Interviewer: The target is the C-terminal part of a transcriptional regulatory protein from Bacillota: MKSNLGIKIDYDSHSVYIDGISIDLTPKEFELLYYFVENEGKILSREQILNRVWGYEYLGSPRTVDTHIYRLRIKLGNKADYINAVWGLGYKFEIKK

The starting nanobody, numbered sequentially along its chain, is: QVQLQESGGGLVQPGGSLRLSCAASGSVSSGDFMGWYRQAPGKQREPVAISFSESDTDYAEPVKGRFTISRDNAQNKVYLQMNSLKPEDTAVYYCWLYIYATGSNSWGQGTQVTVSS

The two are predicted to dock like this:
Amino acid sequence: MKSNLGIKIDYDSHSVYIDGISIDLTPKEFELLYYFVENEGKILSREQILNRVWGYEYLGSPRTVDTHIYRLRIKLGNKADYINAVWGLGYKFEIKK
Amino acid sequence: QVQLQESGGGLVQPGGSLRLSCAASGSVSSGDFMGWYRQAPGKQREPVAISFSESDTDYAEPVKGRFTISRDNAQNKVYLQMNSLKPEDTAVYYCWLYIYATGSNSWGQGTQVTVSS
Repeated sequence: MKSNLGIKIDYDSHSVYIDGISIDLTPKEFELLYYFVENEGKILSREQILNRVWGYEYLGSPRTVDTHIYRLRIKLGNKADYINAVWGLGYKFEIKK
Repeated sequence: QVQLQESGGGLVQPGGSLRLSCAASGSVSSGDFMGWYRQAPGKQREPVAISFSESDTDYAEPVKGRFTISRDNAQNKVYLQMNSLKPEDTAVYYCWLYIYATGSNSWGQGTQVTVSS
């Protein structure tokens, strides 16, 4: 079980809690959040995210990364500001003070 | 900088319809997200309908089946057709643009929608 200041992720059960309240993520949203939390503070490029979450053989639009991140951010509610675009580089997960 | 201008708000009876329009000035990519948020008195601003692309849209649960978002990428406009309006839909409605390359949000000034007999 991974915990990160108000976000609790249980990879084995695919359960996510925001401030103790369970939220429903699709499988892609869950993998996306897990990848970000695993790499807190690091800038992850759209290519890195696409390859890790969708696989390097994915043939669809790379915009699926941006769409899923925004859907994930909506579900994160008051933790949405932990995931931000970094101009020209990708996205970063970082706890905001 | 992109600027957003809403129109189409007003007073309508329960069960009525309104169509909101929003025009974006400046550079908007067809892949940028456009949509509508709303804020009722004493509540937080909440998403209503989001167009990620012409074919990829999300709706907030209370408006599903009643509201329809549509998009004109050639003119950088987004519309919200609101049918079967309820008093609970009363809010200031904001046009919203998200530029995915920069992570920037742009907001319109808002248009009041009031559903009241």

Designer: Every structure and binding effect here is computed by a prediction model, not measured.

Interviewer: Would ordering Asp56Gln, in CDR2, give me a better binder than the starting design?

Designer: No, a worse one is predicted. The mutation removes a negative charge, but neither design settles into a reliable pose, so no contacts explain the decline. The starting design remains our reference.

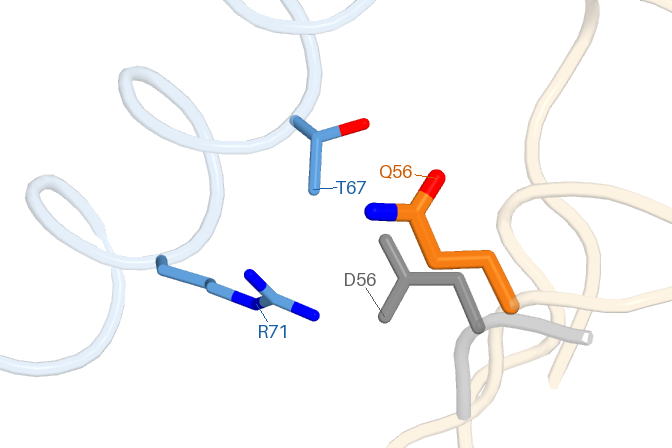
Asp56Gln near target Thr67 and Arg71, with the old side chain gray, the new one orange and target residues blue. Each close-up shows one of several predicted models, with close polar atoms joined by dashes; some don't hold up in repeat predictions, and the text doesn't count them.

Interviewer: How would you classify the effect of Trp96Met, in CDR3, on affinity?

Designer: Strongly enhancing, by prediction, so this becomes the reference. The nanobody now takes a defined pose, with Met96 just grazing target Tyr70. So light a contact hardly explains the gain; perhaps replacing bulky tryptophan with a flexible chain lets neighboring residues seat themselves.

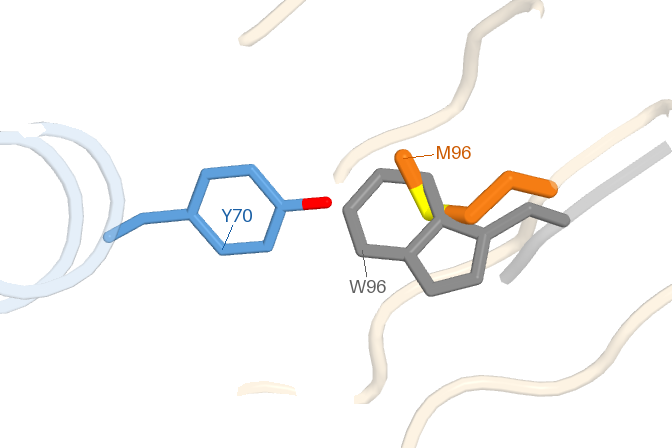
Trp96Met beside target Tyr70.

Interviewer: Might the Ile50Gln candidate, in CDR2, bind more poorly?

Designer: Yes, much poorer binding is expected. Ile50 rests against target Tyr70, whereas with glutamine the model finds no convincing pose. A polar amide is probably a poor substitute for hydrocarbon against that ring.

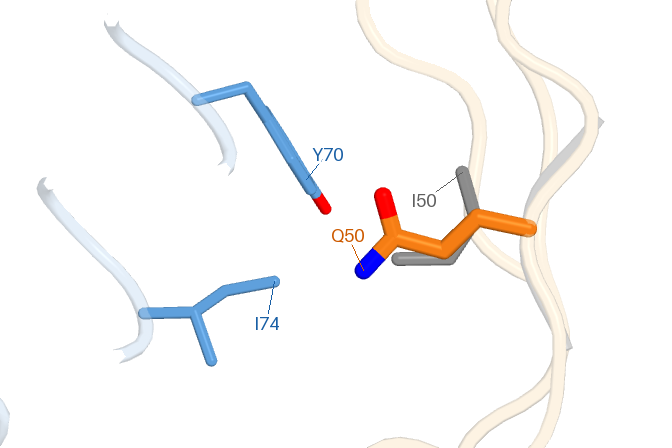
Ile50Gln laid onto the reference pose, with target Tyr70 and Ile74.

Interviewer: Would Ile50Val give me a better binder?

Designer: No, the prediction is a worse one. Valine still meets target Tyr70, but it is one carbon smaller. It seems to supply the right chemistry while filling the space less well.

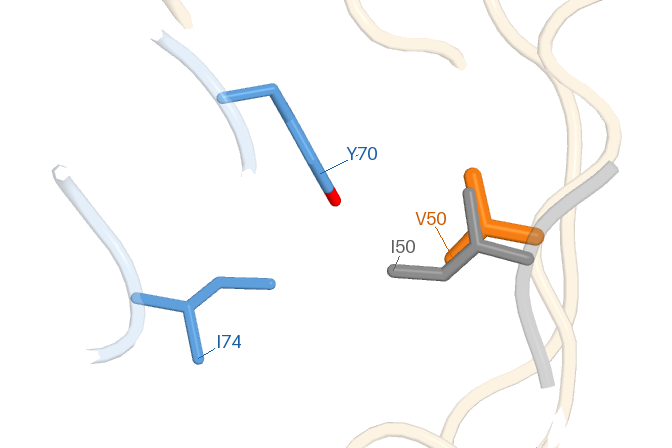
Ile50Val with target Tyr70 and Ile74.

Interviewer: Is Asn105Ile, in CDR3, enhancing, neutral or detrimental?

Designer: Strongly detrimental in the model. Asn105 brushes target Tyr70, while isoleucine lies against target Ile74 in a shifted pose. Binder Met96 presses closer to Tyr70, and binder Tyr98 gains a hydrogen bond to target Arg73. However, the nanobody loses Pro47's contact with Ile74, Asp56's salt bridge to target Arg71 and Tyr100's backbone hydrogen bond to target Arg46. The new hydrophobic contact apparently costs more than it brings.

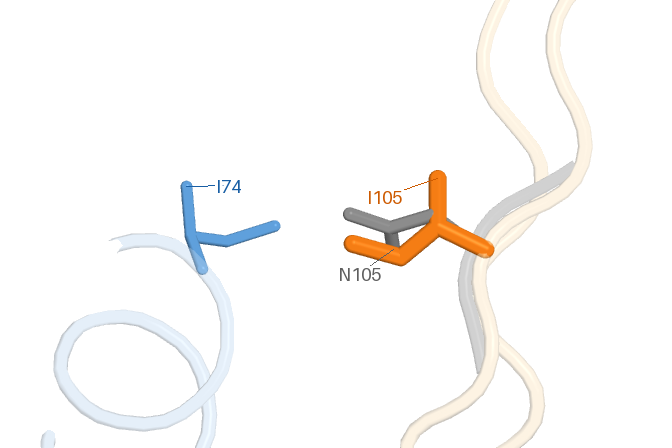
Asn105Ile with target Ile74, the old binder laid onto the new pose.

Interviewer: Should I expect poorer binding from Ser30Ala, in CDR1?

Designer: No, predicted binding is similar. Both residues only skim target Arg63, so the serine hydroxyl seems to contribute little. The reference keeps Ser30.

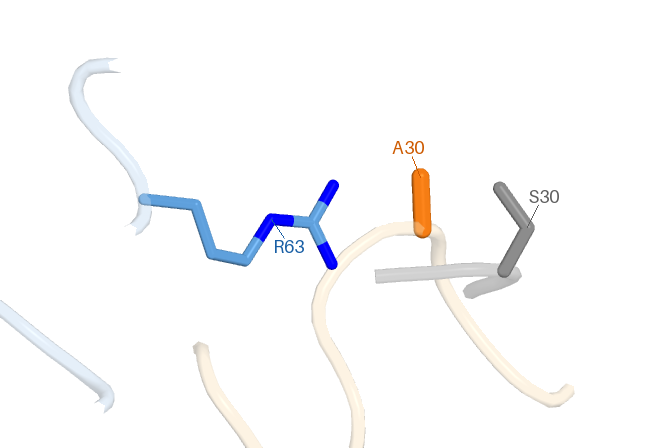
Ser30Ala near target Arg63.

Interviewer: Would Phe33Met, also in CDR1, be a better binder to order?

Designer: No, it is predicted to be worse. Phe33 covers target Asp66, Thr67 and Tyr70, and methionine keeps Thr67 and Tyr70 but loses Asp66. A broad, rigid ring probably covers this stretch of helix better than a narrow chain.

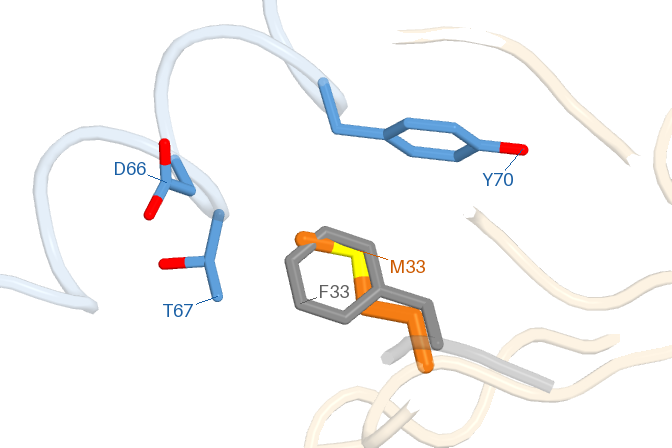
Phe33Met with target Asp66, Thr67 and Tyr70.

Interviewer: How do you classify Tyr98Thr, in CDR3?

Designer: As strongly detrimental to predicted affinity. Both side chains touch target Tyr70. Binder Phe52 gains a backbone hydrogen bond to target Arg63, while binder Tyr100 loses its own to target Arg46. The smaller residue may support the loop differently, though this exchange does not clearly account for so large a drop.

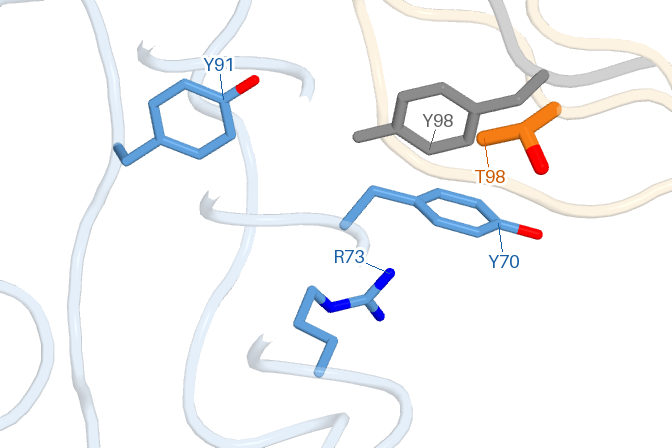
Tyr98Thr with target Tyr70, Arg73 and Tyr91.

Interviewer: Might Phe33Asp bind more poorly?

Designer: Yes, far more poorly, the model suggests, and no dependable pose remains. Aspartate removes the ring that lies across target Asp66, Thr67 and Tyr70, and would bring a negative charge near Asp66. Both changes plausibly hurt.

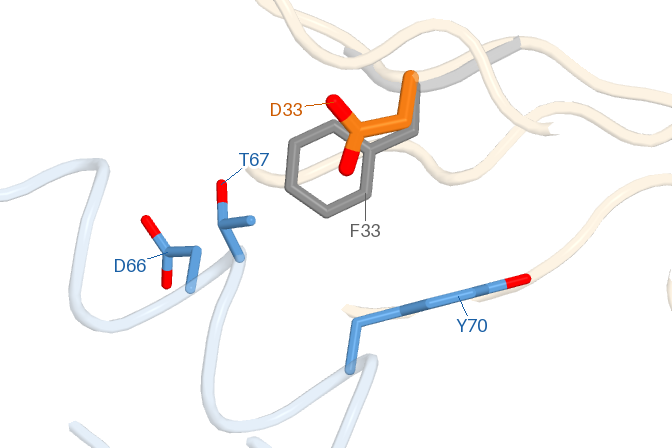
Phe33Asp laid onto the reference pose, with target Asp66, Thr67 and Tyr70.

Interviewer: Would ordering Phe52Val, in CDR2, improve on what I have?

Designer: No, a much worse binder is predicted. Phe52 nestles against target Thr67, Tyr70 and Arg71, and with valine the placement becomes uncertain. Valine is hydrophobic too, but probably too short to span those residues.

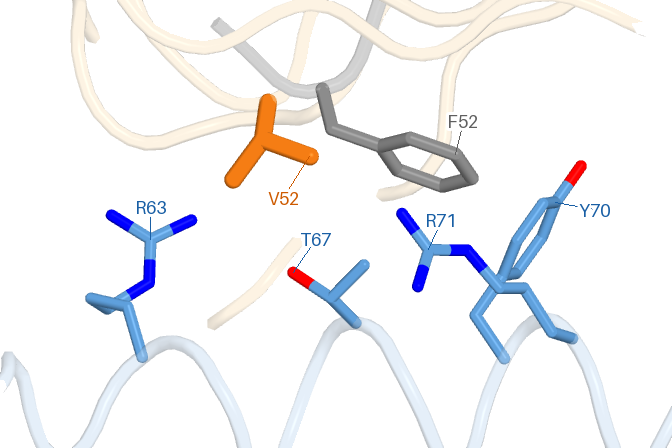
Phe52Val with target Arg63, Thr67, Tyr70 and Arg71.

Interviewer: And Phe52Asn: enhancing, neutral or detrimental?

Designer: Strongly detrimental, as computed, again without a trustworthy pose. Asparagine has a flat end, but its small polar amide seems unable to replace a ring against target Thr67, Tyr70 and Arg71.

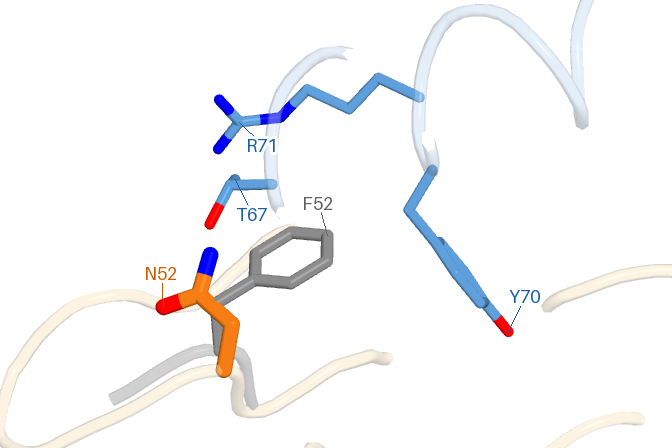
Phe52Asn laid onto the reference pose, with target Thr67, Tyr70 and Arg71.

Interviewer: Is poorer binding likely with Phe52Ser?

Designer: Yes, much poorer binding is expected, and the model cannot place the nanobody reliably. Serine would leave most of the ring's space empty. All three replacements are smaller and nonaromatic, which suggests this patch needs a broad packing surface.

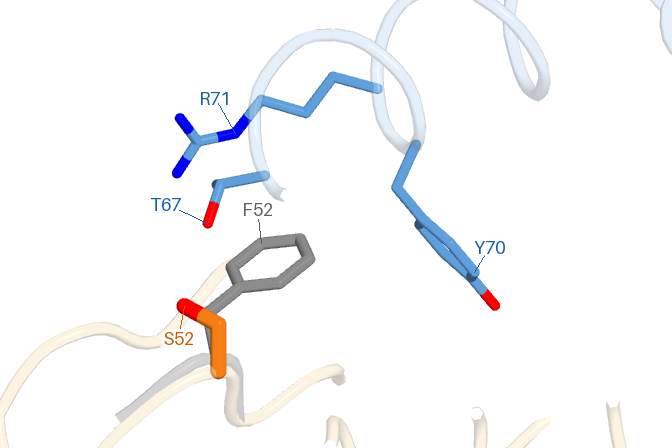
Phe52Ser laid onto the reference pose, with target Thr67, Tyr70 and Arg71.

Interviewer: Would Tyr98Phe get me a better binder?

Designer: No, an equivalent one by prediction. Phenylalanine keeps the contact with target Tyr70, and binder Asn105 now leans on that residue too. The hydroxyl appears dispensable in this pose. The reference keeps Tyr98.

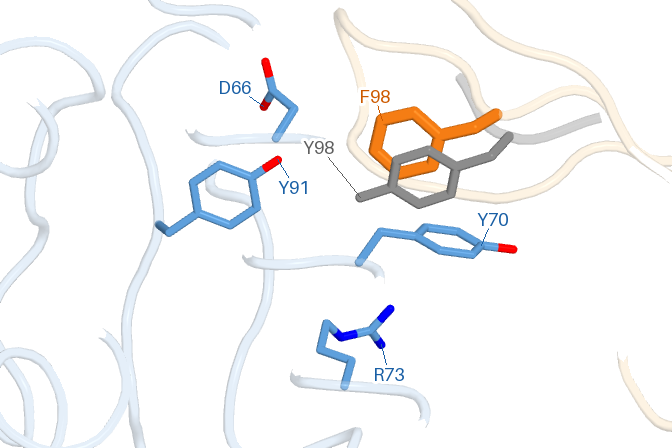
Tyr98Phe with target Asp66, Tyr70, Arg73 and Tyr91.

Interviewer: Which class does Ile50Trp fall into?

Designer: Strongly detrimental in the prediction. Isoleucine's contact with target Tyr70 gives way to no clear pose. Tryptophan is probably too bulky; together with valine and glutamine, it points to a snug site for a medium-sized hydrophobic residue.

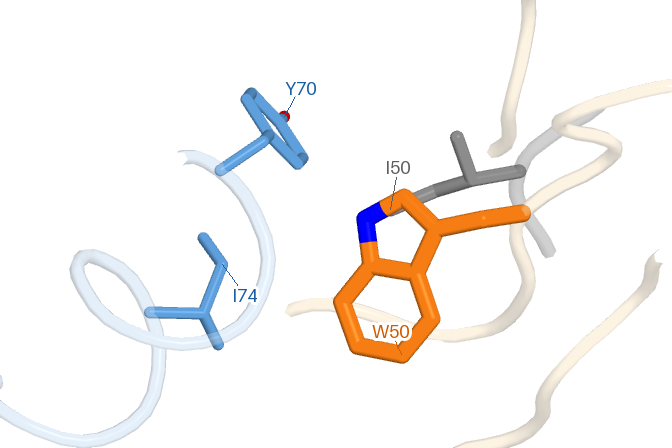
Ile50Trp with target Tyr70 and Ile74.

Interviewer: Might Gly103Ile, in CDR3, bind more poorly?

Designer: No, it is expected to bind far better, and it becomes the reference. Glycine scarcely reaches target Ala85, whereas isoleucine tucks against target Arg46, Ala85, Gly90 and Tyr91, apparently filling space that glycine leaves open. The pose shifts as well. Binder Tyr37 switches its hydrogen bond from target Tyr70 to Arg73, binder Pro47 meets target Ala80, and binder Ile50 reaches target Ile74. The gain may reflect both the local packing and this reseating.

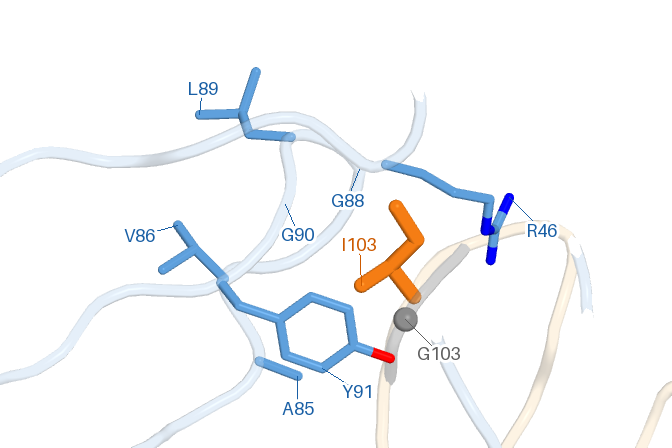
Gly103Ile with target Arg46, Ala85, Val86, Gly88, Leu89, Gly90 and Tyr91, the old binder laid onto the new pose.

Interviewer: Would adding Tyr98Ser give me a better binder?

Designer: No, a much worse one is predicted. Tyr98 now lies against target Asp66, Tyr70 and Tyr91, hydrogen bonding to Asp66 and Tyr91. Serine keeps touching Tyr70 and bonds instead to it and target Arg63. The nanobody's Tyr37, Pro47 and Ile50 also lose the contacts they gained with Gly103Ile, which may explain the drop.

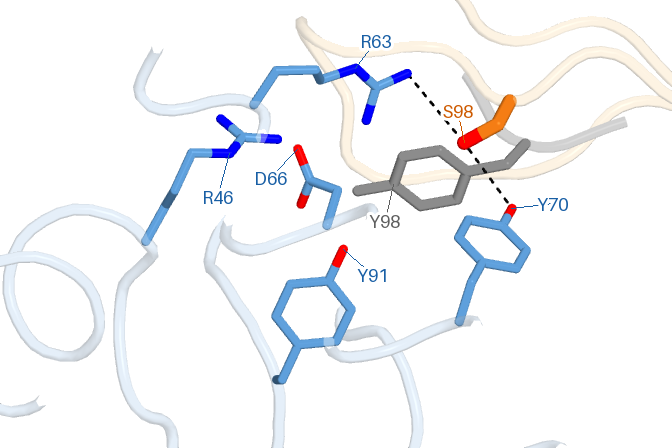
Tyr98Ser with target Arg46, Arg63, Asp66, Tyr70 and Tyr91.

Interviewer: How would you classify Asn105Asp?

Designer: Enhancing, according to the model, and it is carried into the reference. Both residues hydrogen bond to target Tyr70, so the contacts alone do not explain the gain. A carboxylate may accept that bond more strongly, or benefit from the positive charge of nearby target Arg73, though no salt bridge is predicted.

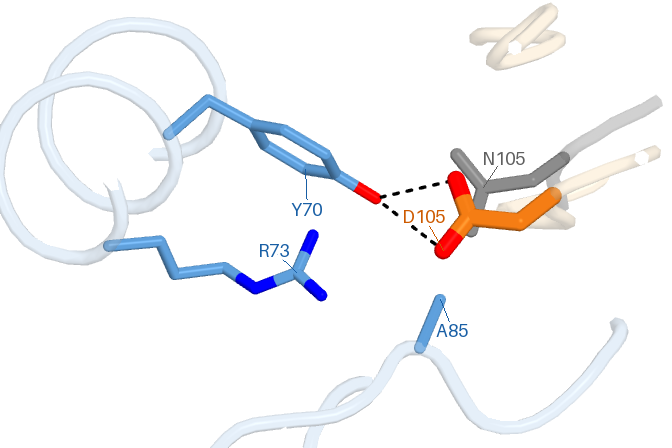
Asn105Asp with target Tyr70, Arg73 and Ala85.

Interviewer: Might Tyr59Arg, in CDR2, weaken binding?

Designer: No, binding should be similar in the model. Either residue makes only glancing contact with target Ile74, so this position seems peripheral. Tyr59 stays.

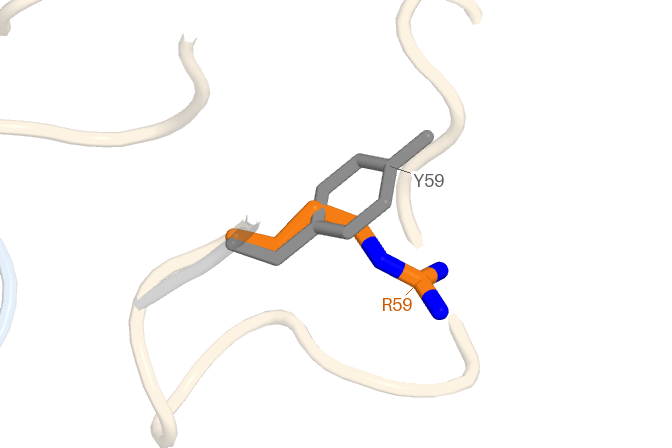
Tyr59Arg, with no target residue close enough to be drawn.

Interviewer: Would ordering Tyr98Asn give me a better binder?

Designer: No, an equivalent one is predicted, so Tyr98 stays. Asparagine trades tyrosine's hydrogen bonds to target Arg46, Asp66 and Tyr91 for bonds to target Arg63 and Tyr70, and rests only against Tyr70.

Elsewhere, binder Phe33, Tyr37 and Ile103 gain packing with target Arg63, Arg73 and Gly88, respectively. Binder Phe52 loses its backbone bond to Arg63, Tyr100 leaves target Asp66, and Ile103 leaves target Ala85. These changes may balance out. Serine makes similar local bonds yet fares far worse, so those bonds alone cannot explain the tolerance.

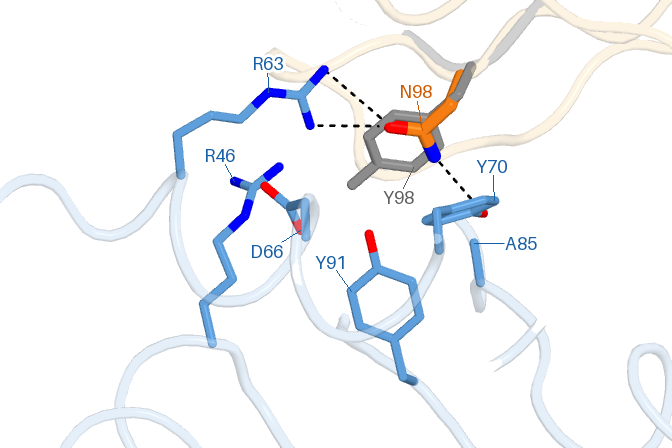
Tyr98Asn with target Arg46, Arg63, Asp66, Tyr70, Ala85 and Tyr91.

Interviewer: Which design comes out best overall?

Designer: Trp96Met + Gly103Ile + Asn105Asp, which has a confidently modelled interface and is predicted to bind far better than the start: QVQLQESGGGLVQPGGSLRLSCAASGSVSSGDFMGWYRQAPGKQREPVAISFSESDTDYAEPVKGRFTISRDNAQNKVYLQMNSLKPEDTAVYYCMLYIYATISDSWGQGTQVTVSS

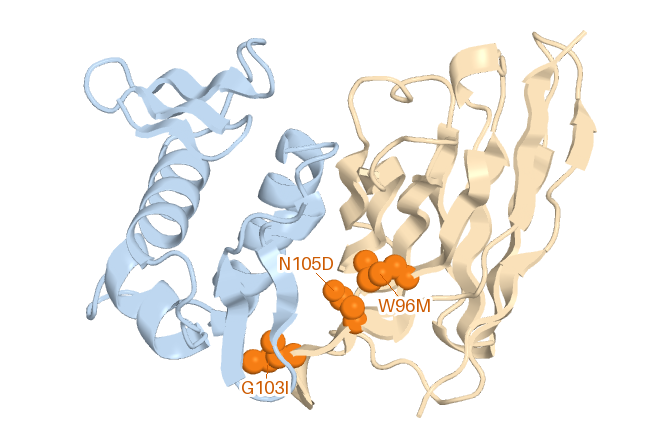
The final complex, with the target pale blue, the binder pale orange and side chains that differ from the start as orange spheres.

Interviewer: What does this target want from a binder?

Designer: The predictions favor close packing around the target helix bearing Asp66, Thr67, Tyr70 and Ile74, with Tyr70 at the center. On the binder, that means phenylalanine at 33 and 52, isoleucine at 50, and methionine rather than tryptophan at 96. They also favor a hydrophobic side chain, isoleucine, at binder position 103, against target Arg46, Ala85, Gly90 and Tyr91. Its binder neighbors Thr102 and Ser104 lie against target Trp87, although their contribution is untested.

Polar contacts surround this packing. Aspartate is favored at binder position 105, hydrogen bonding to Tyr70. In the final model, binder Asp56 and Asp58 form salt bridges with target Arg71, and the framework joins in, with binder Arg45 pairing with target Asp81 and binder Tyr37 bonding to target Arg73. Binder position 98 is selective without strictly needing a ring: phenylalanine and asparagine each match tyrosine in the background where they are tried. Binder positions 30 and 59 look tolerant, on one mutation each.

The predictions disfavor smaller or polar replacements at binder positions 33 and 52, and shrinking, enlarging or adding polarity to Ile50. They also argue against serine or threonine at 98 and, in the earlier backgrounds, glutamine at 56 and isoleucine at 105. Added hydrophobic bulk appears to help only where it fits without costing the binder its other important contacts.